# Side-chain swaps in a minibinder against a bacterial Hpt domain-containing protein

The starting design was a 72-residue minibinder modelled against a bacterial Hpt domain-containing protein, with its third and fourth helices lying on a largely helical surface.

Target sequence: MTLKDCYMQMGADYEETVQRLRSESLIQRIILKFPQDPSYQELCQALADGNIEVAFRAAHTLKGVCQNLGFKNLYEPSAELTERLRPLQETETDDLMQKVTEEYNRTVKAIEDFQNA

Starting design: QSLRSLARSFGPKPSKAFLRTLIRVAERVDSNAFAFVALLARIAVNNDDDNDEEFFSFLRDQFTQAVRDYFQ

A model of the two together, with the target as the first chain:
């Protein structure tokens, strides 16, 4: 299983990421640690606690990481959620959060399969 | 101010204390580049391999570029 196969499985932009970061070995090392990034769990906890400012920061961090790693399918709902949270006021988030969770799980699953192959 | 100071002091073998400071500073910047720097720094602080020169060089390059772009 190649790094390109891993990216295809998560629906991510492999060619753009390699072009931008220029080191496939570095990309591989970074994505193997992505599941340990606390941003997704912090986002879940902050929304459950009603702490909108913490949720905004976590969503922004997740978005930025996904953009730089080329995780376009996770990036898009994370970016939309970040903008919905930017006013720092109570708002409905379940629709976007469902999409974030689905793509996060897809991304982590692909990375785990790559790691175990 | 803190960003420029960290950039000037970023050596080839950063201490874990430096990396923890980098994480805290990068997390507060509303920038996709600094969100990525924070991830890289977390990887570095949790890594037991003190001789990962390629990774440290990459992290420094990403941080330096992010700082340059931020003050442009």
């Amino acid at each position: 299983m190649t790094l390109k196969d891993c990216y295809m499985q998560m629906g991510a932009d492999y060619e753009e990421t390699v072009q931008r970061l220029r080191s496939e070995s570095l990309i591989q090392r970074i994505i193997l640690k992505f599941p340990q990034d606390p941003s997704y769990q912090e986002l879940c906890q902050a929304l459950a606690d009603g702490n909108i400012e913490v949720a905004f920061r976590a969503a922004h961090t997740l978005k930025g990481v996904c953009q730089n790693l080329g995780f376009k399918n996770l990036y898009e709902p994370s970016a939309e959620l970040t903008e919905r949270l930017r006013p720092l006021q109570e708002t409905e988030t379940d629709d976007l959060m469902q999409k974030v969770t689905e793509e996060y799980n897809r991304t982590v699953k692909a990375i785990e399969d790559f790691q175990n192959a | 101010q803190s960003l420029r100071s960290l950039a000037r002091s970023f050596g080839p073998k950063p201490s874990k204390a430096f990396l923890r400071t980098l994480i805290r500073v990068a997390e507060r910047v509303d920038s996709n580049a600094f969100a990525f720097v924070a991830l890289l720094a977390r990887i570095a602080v949790n890594n037991d391999d003190d001789n990962d020169e390629e990774f440290f060089s990459f992290l420094r390059d990403q941080f330096t570029q992010a700082v340059r772009d931020y003050f442009q």

On binder helix 3, N32 hydrogen-bonded to target K63, Q67 and N68, while F36, L40 and I43 gathered around target I30. Helix 4 laid F55 against target R29 and F58 against target L26 and I30. In the binder's loops, D30 and D52 formed salt bridges with target R86 and R29, respectively. All structures and changes in binding reported here were predicted, not measured.

Round 1. S31D placed an aspartate in a binder loop, where serine had only grazed target H60. Predicted affinity was essentially unchanged, and the swap was not kept. D31 made a backbone hydrogen bond to H60, which apparently added little.

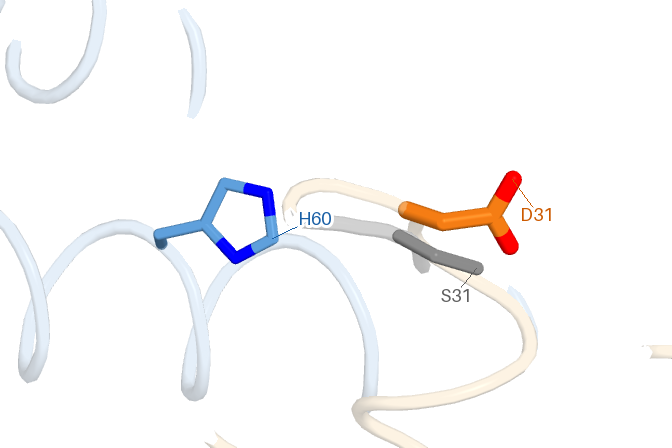
The S31D swap beside target H60, with the old side chain in gray, the new one in orange and the target residue in blue. Each close-up shows one of several predicted models, with close polar atoms joined by dashes; the discussion ignores those that don't recur across predictions.

Round 2. S31E tried the longer glutamate in place of the same serine beside target H60. The predicted effect was neutral, so the starting design stayed in place. The backbone hydrogen bond to H60 appeared again, but neither acidic side chain seemed to offer an advantage over serine.

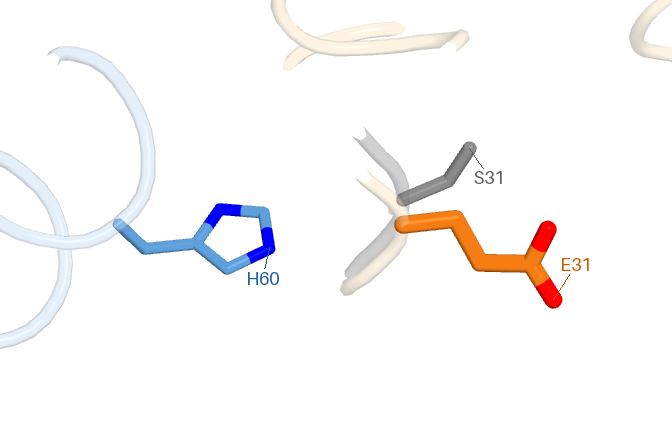
The S31E swap beside target H60.

Round 3. F36G removed the helix 3 ring that lay against target L21, I30, N68 and L69. The swap was predicted to destabilize the complex. Glycine only brushed target G64 and N68, and a new hydrogen bond from binder E54 to target S23 did not compensate. The likely cost was leaving a mostly nonpolar patch unfilled.

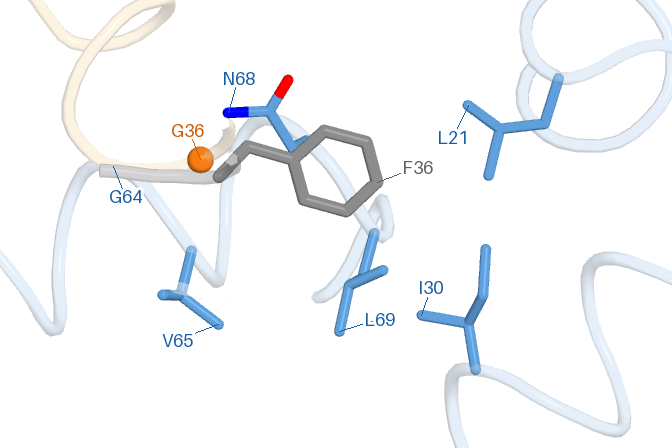
The F36G swap among target L21, I30, G64, N68 and L69.

Round 4. L40R substituted arginine for the helix 3 leucine resting on target I30. Predicted affinity decreased sharply. The binder could no longer be placed on the target with confidence, so no new contacts could be assigned. A long, charged side chain was probably a poor match for the hydrocarbon surface of I30.

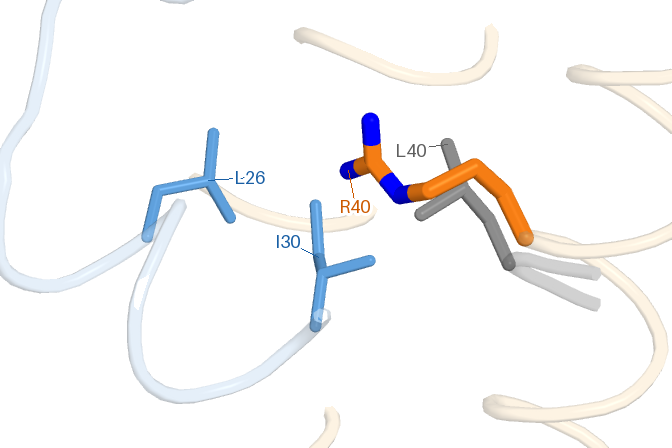
The L40R swap with target L26 and I30.

Round 5. F36Q put a polar amide where the binder's phenylalanine had met target L21, I30, N68 and L69. A large predicted loss followed, and the model gave no reliable bound arrangement. Burying an amide without suitable hydrogen-bond partners is costly, which may explain why glutamine fared worse than having no side chain at all.

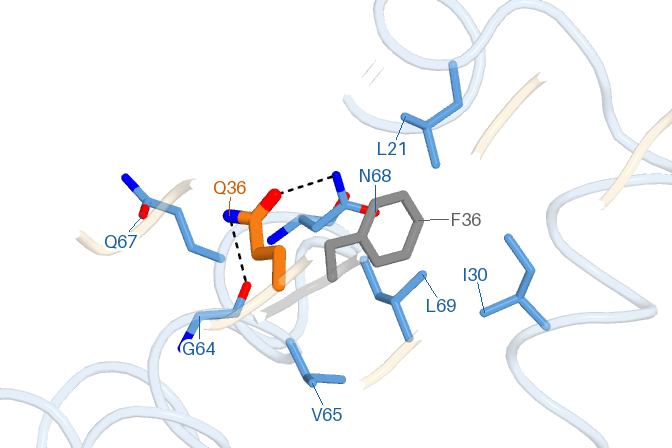
The F36Q swap among target L21, I30, N68 and L69.

Round 6. N32Y replaced the helix 3 asparagine that sat against target G64 and Q67, hydrogen-bonded to K63 and Q67, and made a backbone hydrogen bond to N68. The predicted effect was negative. Tyrosine retained only the contact with G64, suggesting that its bulky ring could not reproduce the bonding geometry of the small amide.

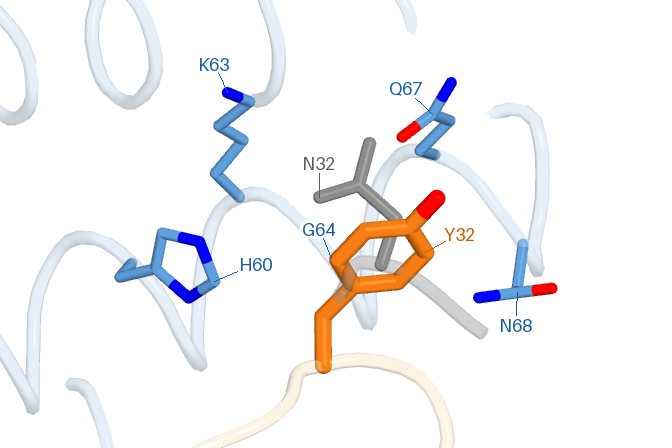
The N32Y swap with target K63, G64, Q67 and N68.

Round 7. D61R reversed the charge of a helix 4 residue that had no persistent contact with the target. Predicted affinity increased, and this became the best design so far, carrying R61 forward. The new arginine lay near target R22, a pairing that would ordinarily be repulsive, so the contacts did not explain the gain.

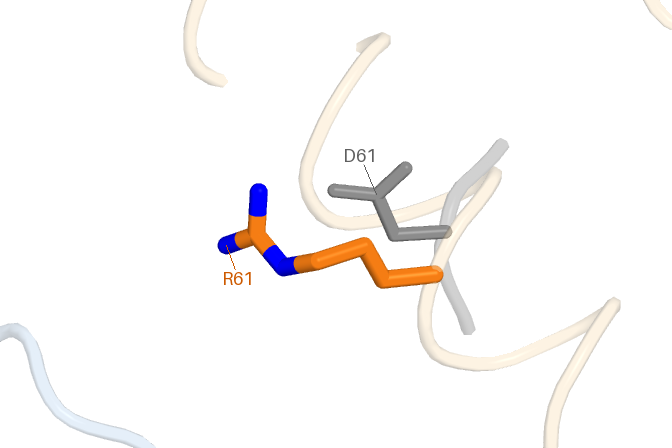
The D61R swap, with no target residue near enough to be drawn.

Round 8. N32H, made on the D61R design, exchanged the asparagine bonded to target K63, Q67 and N68 for histidine. The result was a predicted loss. Histidine touched G64 but made none of those hydrogen bonds, and binder R28 no longer lay near target R57. Polarity alone seemed insufficient without the shape of asparagine.

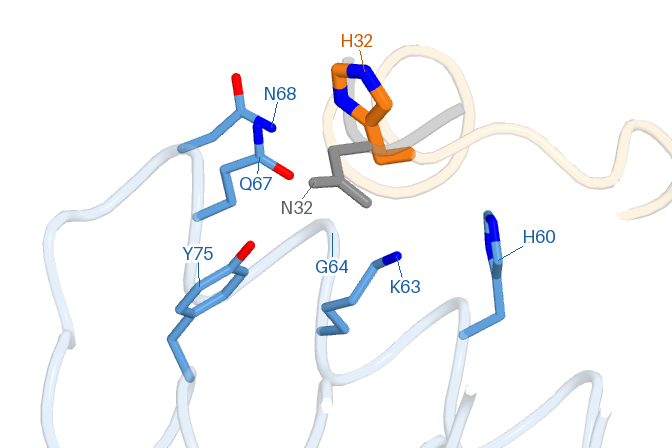
The N32H swap with target K63, G64, Q67, N68 and Y75.

Round 9. N32L put a nonpolar residue of similar size in place of the asparagine linked to target K63, Q67 and N68. Predicted affinity fell below that of the best design so far. Leucine rested against target H60, K63 and G64 and kept the backbone bond to N68. Elsewhere, binder R42 gained contact with target P38, while binder S31 lost a backbone bond to H60 that was present in the D61R design. The added packing probably could not replace the hydrogen bonds to K63 and Q67.

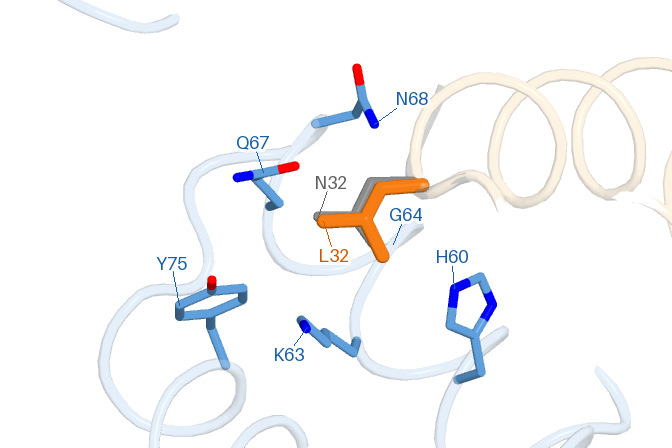
The N32L swap with target H60, K63, G64, Q67 and N68.

Round 10. F36M introduced a flexible, nonpolar side chain where the binder's ring had contacted target L21, I30, N68 and L69. This was predicted to destabilize the complex. Methionine held on to I30, N68 and L69 but lost L21, so it likely filled the site less completely than the broad, rigid ring.

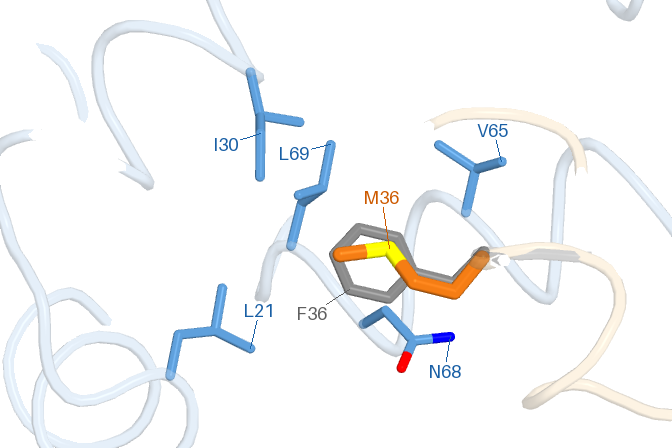
The F36M swap among target L21, I30, V65, N68 and L69.

Round 11. R28E reversed the charge of a helix 2 arginine lying close to target R57. The predicted effect was negative. Glutamate removed the like-charge pairing but formed no lasting contact with R57 or any other target residue. Simple electrostatics would have suggested a benefit, and the contacts left the loss unexplained.

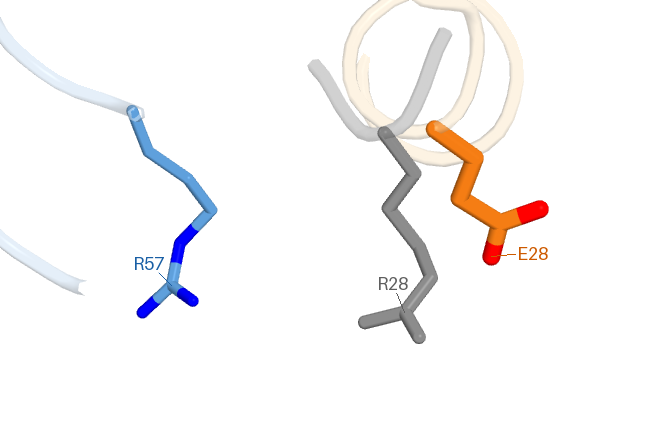
The R28E swap beside target R57.

Round 12. F55R changed the helix 4 phenylalanine that leaned on target R29 to arginine. Predicted affinity decreased. R55 brought its positive charge close to R29, while binder F36 lost contact with target I30 and binder E54 with target L26. Trading aromatic packing for repulsion plausibly loosened the neighboring interface as well.

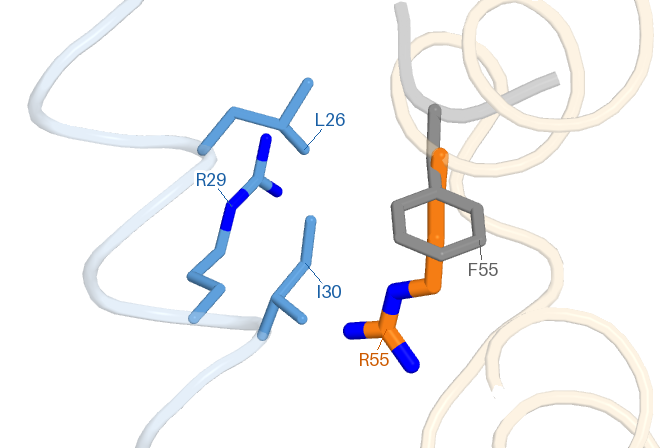
The F55R swap with target L26, R29 and I30.

Round 13. L40V shortened the binder side chain that covered target I30. The swap brought a predicted loss. Valine scarcely reached I30, although binder E54 gained a hydrogen bond to target S23, binder F55 met target L26, and binder R28 moved away from target R57. Taken with L40R, this suggested that the position needed both nonpolar character and the reach of leucine.

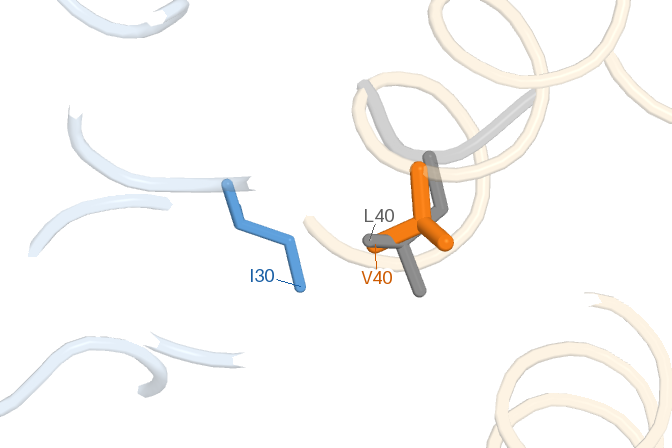
The L40V swap beside target I30.

Round 14. V45L enlarged a helix 3 residue that did not consistently touch the target. It was predicted to stabilize the complex, and L45 joined R61 in the best design so far. Leucine made no lasting target contact either, but binder R28 now lay against target R57. The benefit may have been indirect, since leucine favors helices more than valine does and could have adjusted the binder's own packing.

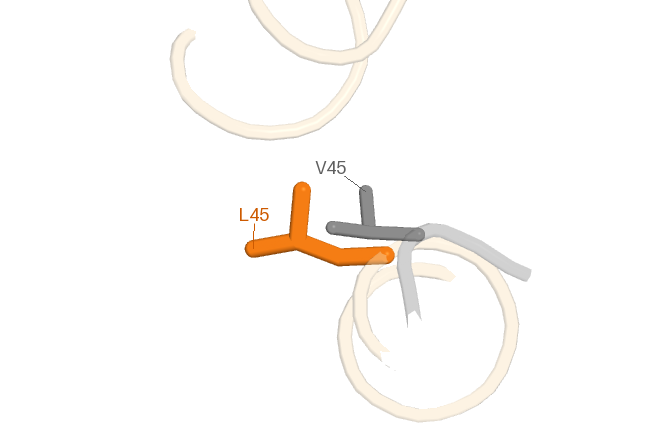
The V45L swap, with no target residue near enough to be drawn.

Round 15. F58W, made on the design carrying V45L and D61R, enlarged the helix 4 ring seated on target L26 and I30. The predicted effect was strongly negative. Tryptophan kept both contacts, reached target L21 and hydrogen-bonded to its backbone, while binder R28 lost its packing against target R57. These contacts did not account for so large a loss, though the bigger ring may have crowded the interface.

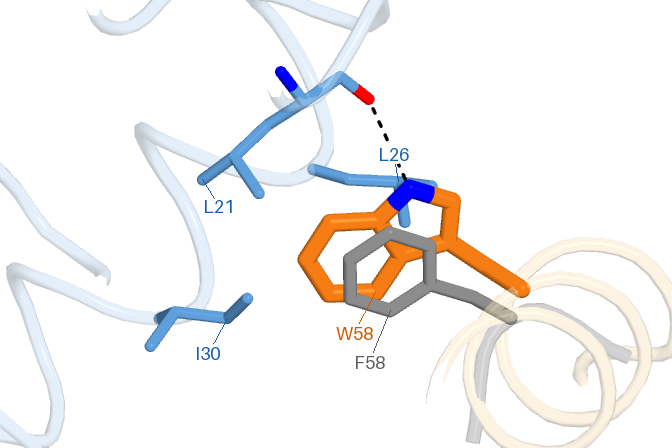
The F58W swap with target L21, L26 and I30.

Round 16. F36Y added a hydroxyl to the binder ring nestled among target L21, I30, N68 and L69. Predicted affinity dropped steeply. Tyrosine retained N68 and L69 but lost L21 and I30, and binder R28 again ceased to pack against target R57. As with glutamine, a polar group seemed to be poorly tolerated in this mostly nonpolar site.

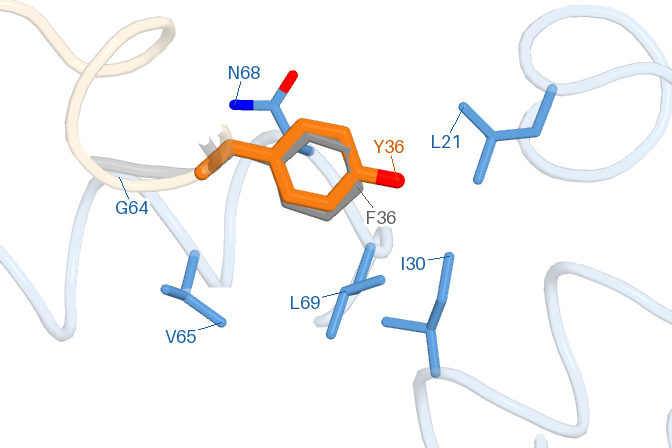
The F36Y swap among target L21, I30, N68 and L69.

The best design overall carried V45L and D61R. It had a confidently modelled interface and showed a large predicted gain over the starting design.

Final design: QSLRSLARSFGPKPSKAFLRTLIRVAERVDSNAFAFVALLARIALNNDDDNDEEFFSFLRRQFTQAVRDYFQ

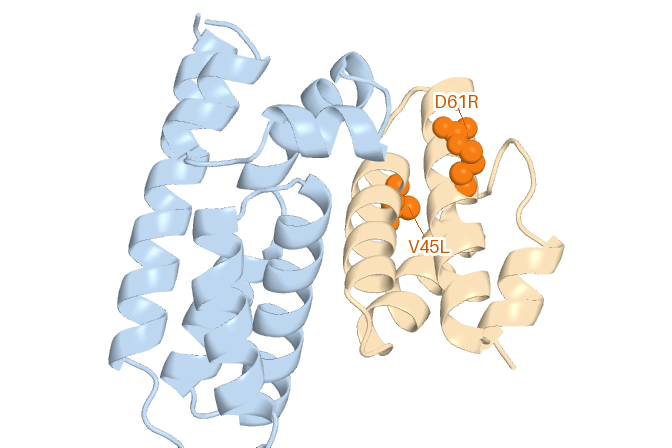
The whole final complex, with the target in pale blue, the binder in pale orange and the side chains changed by V45L and D61R as orange spheres.

The predictions favored a binder that covered target L21, L26, I30 and L69 with closely fitted nonpolar side chains: phenylalanine at binder positions 36 and 58, and leucine at 40. They also favored asparagine at 32, hydrogen-bonded to target K63 and Q67, and phenylalanine over arginine at 55, against target R29. The salt bridges from binder D30 and D52 remained in the final design but were not tested. Both predicted gains came from outside this core, with leucine at 45 and arginine at 61, for reasons that remained uncertain.

The swaps most worth avoiding, by predicted affinity, were polar side chains at binder position 36, arginine at 40 and tryptophan at 58. Glycine or methionine at 36, valine at 40, glutamate at 28 and every replacement tried at 32 were also disfavored, while acidic residues at 31 made no appreciable difference.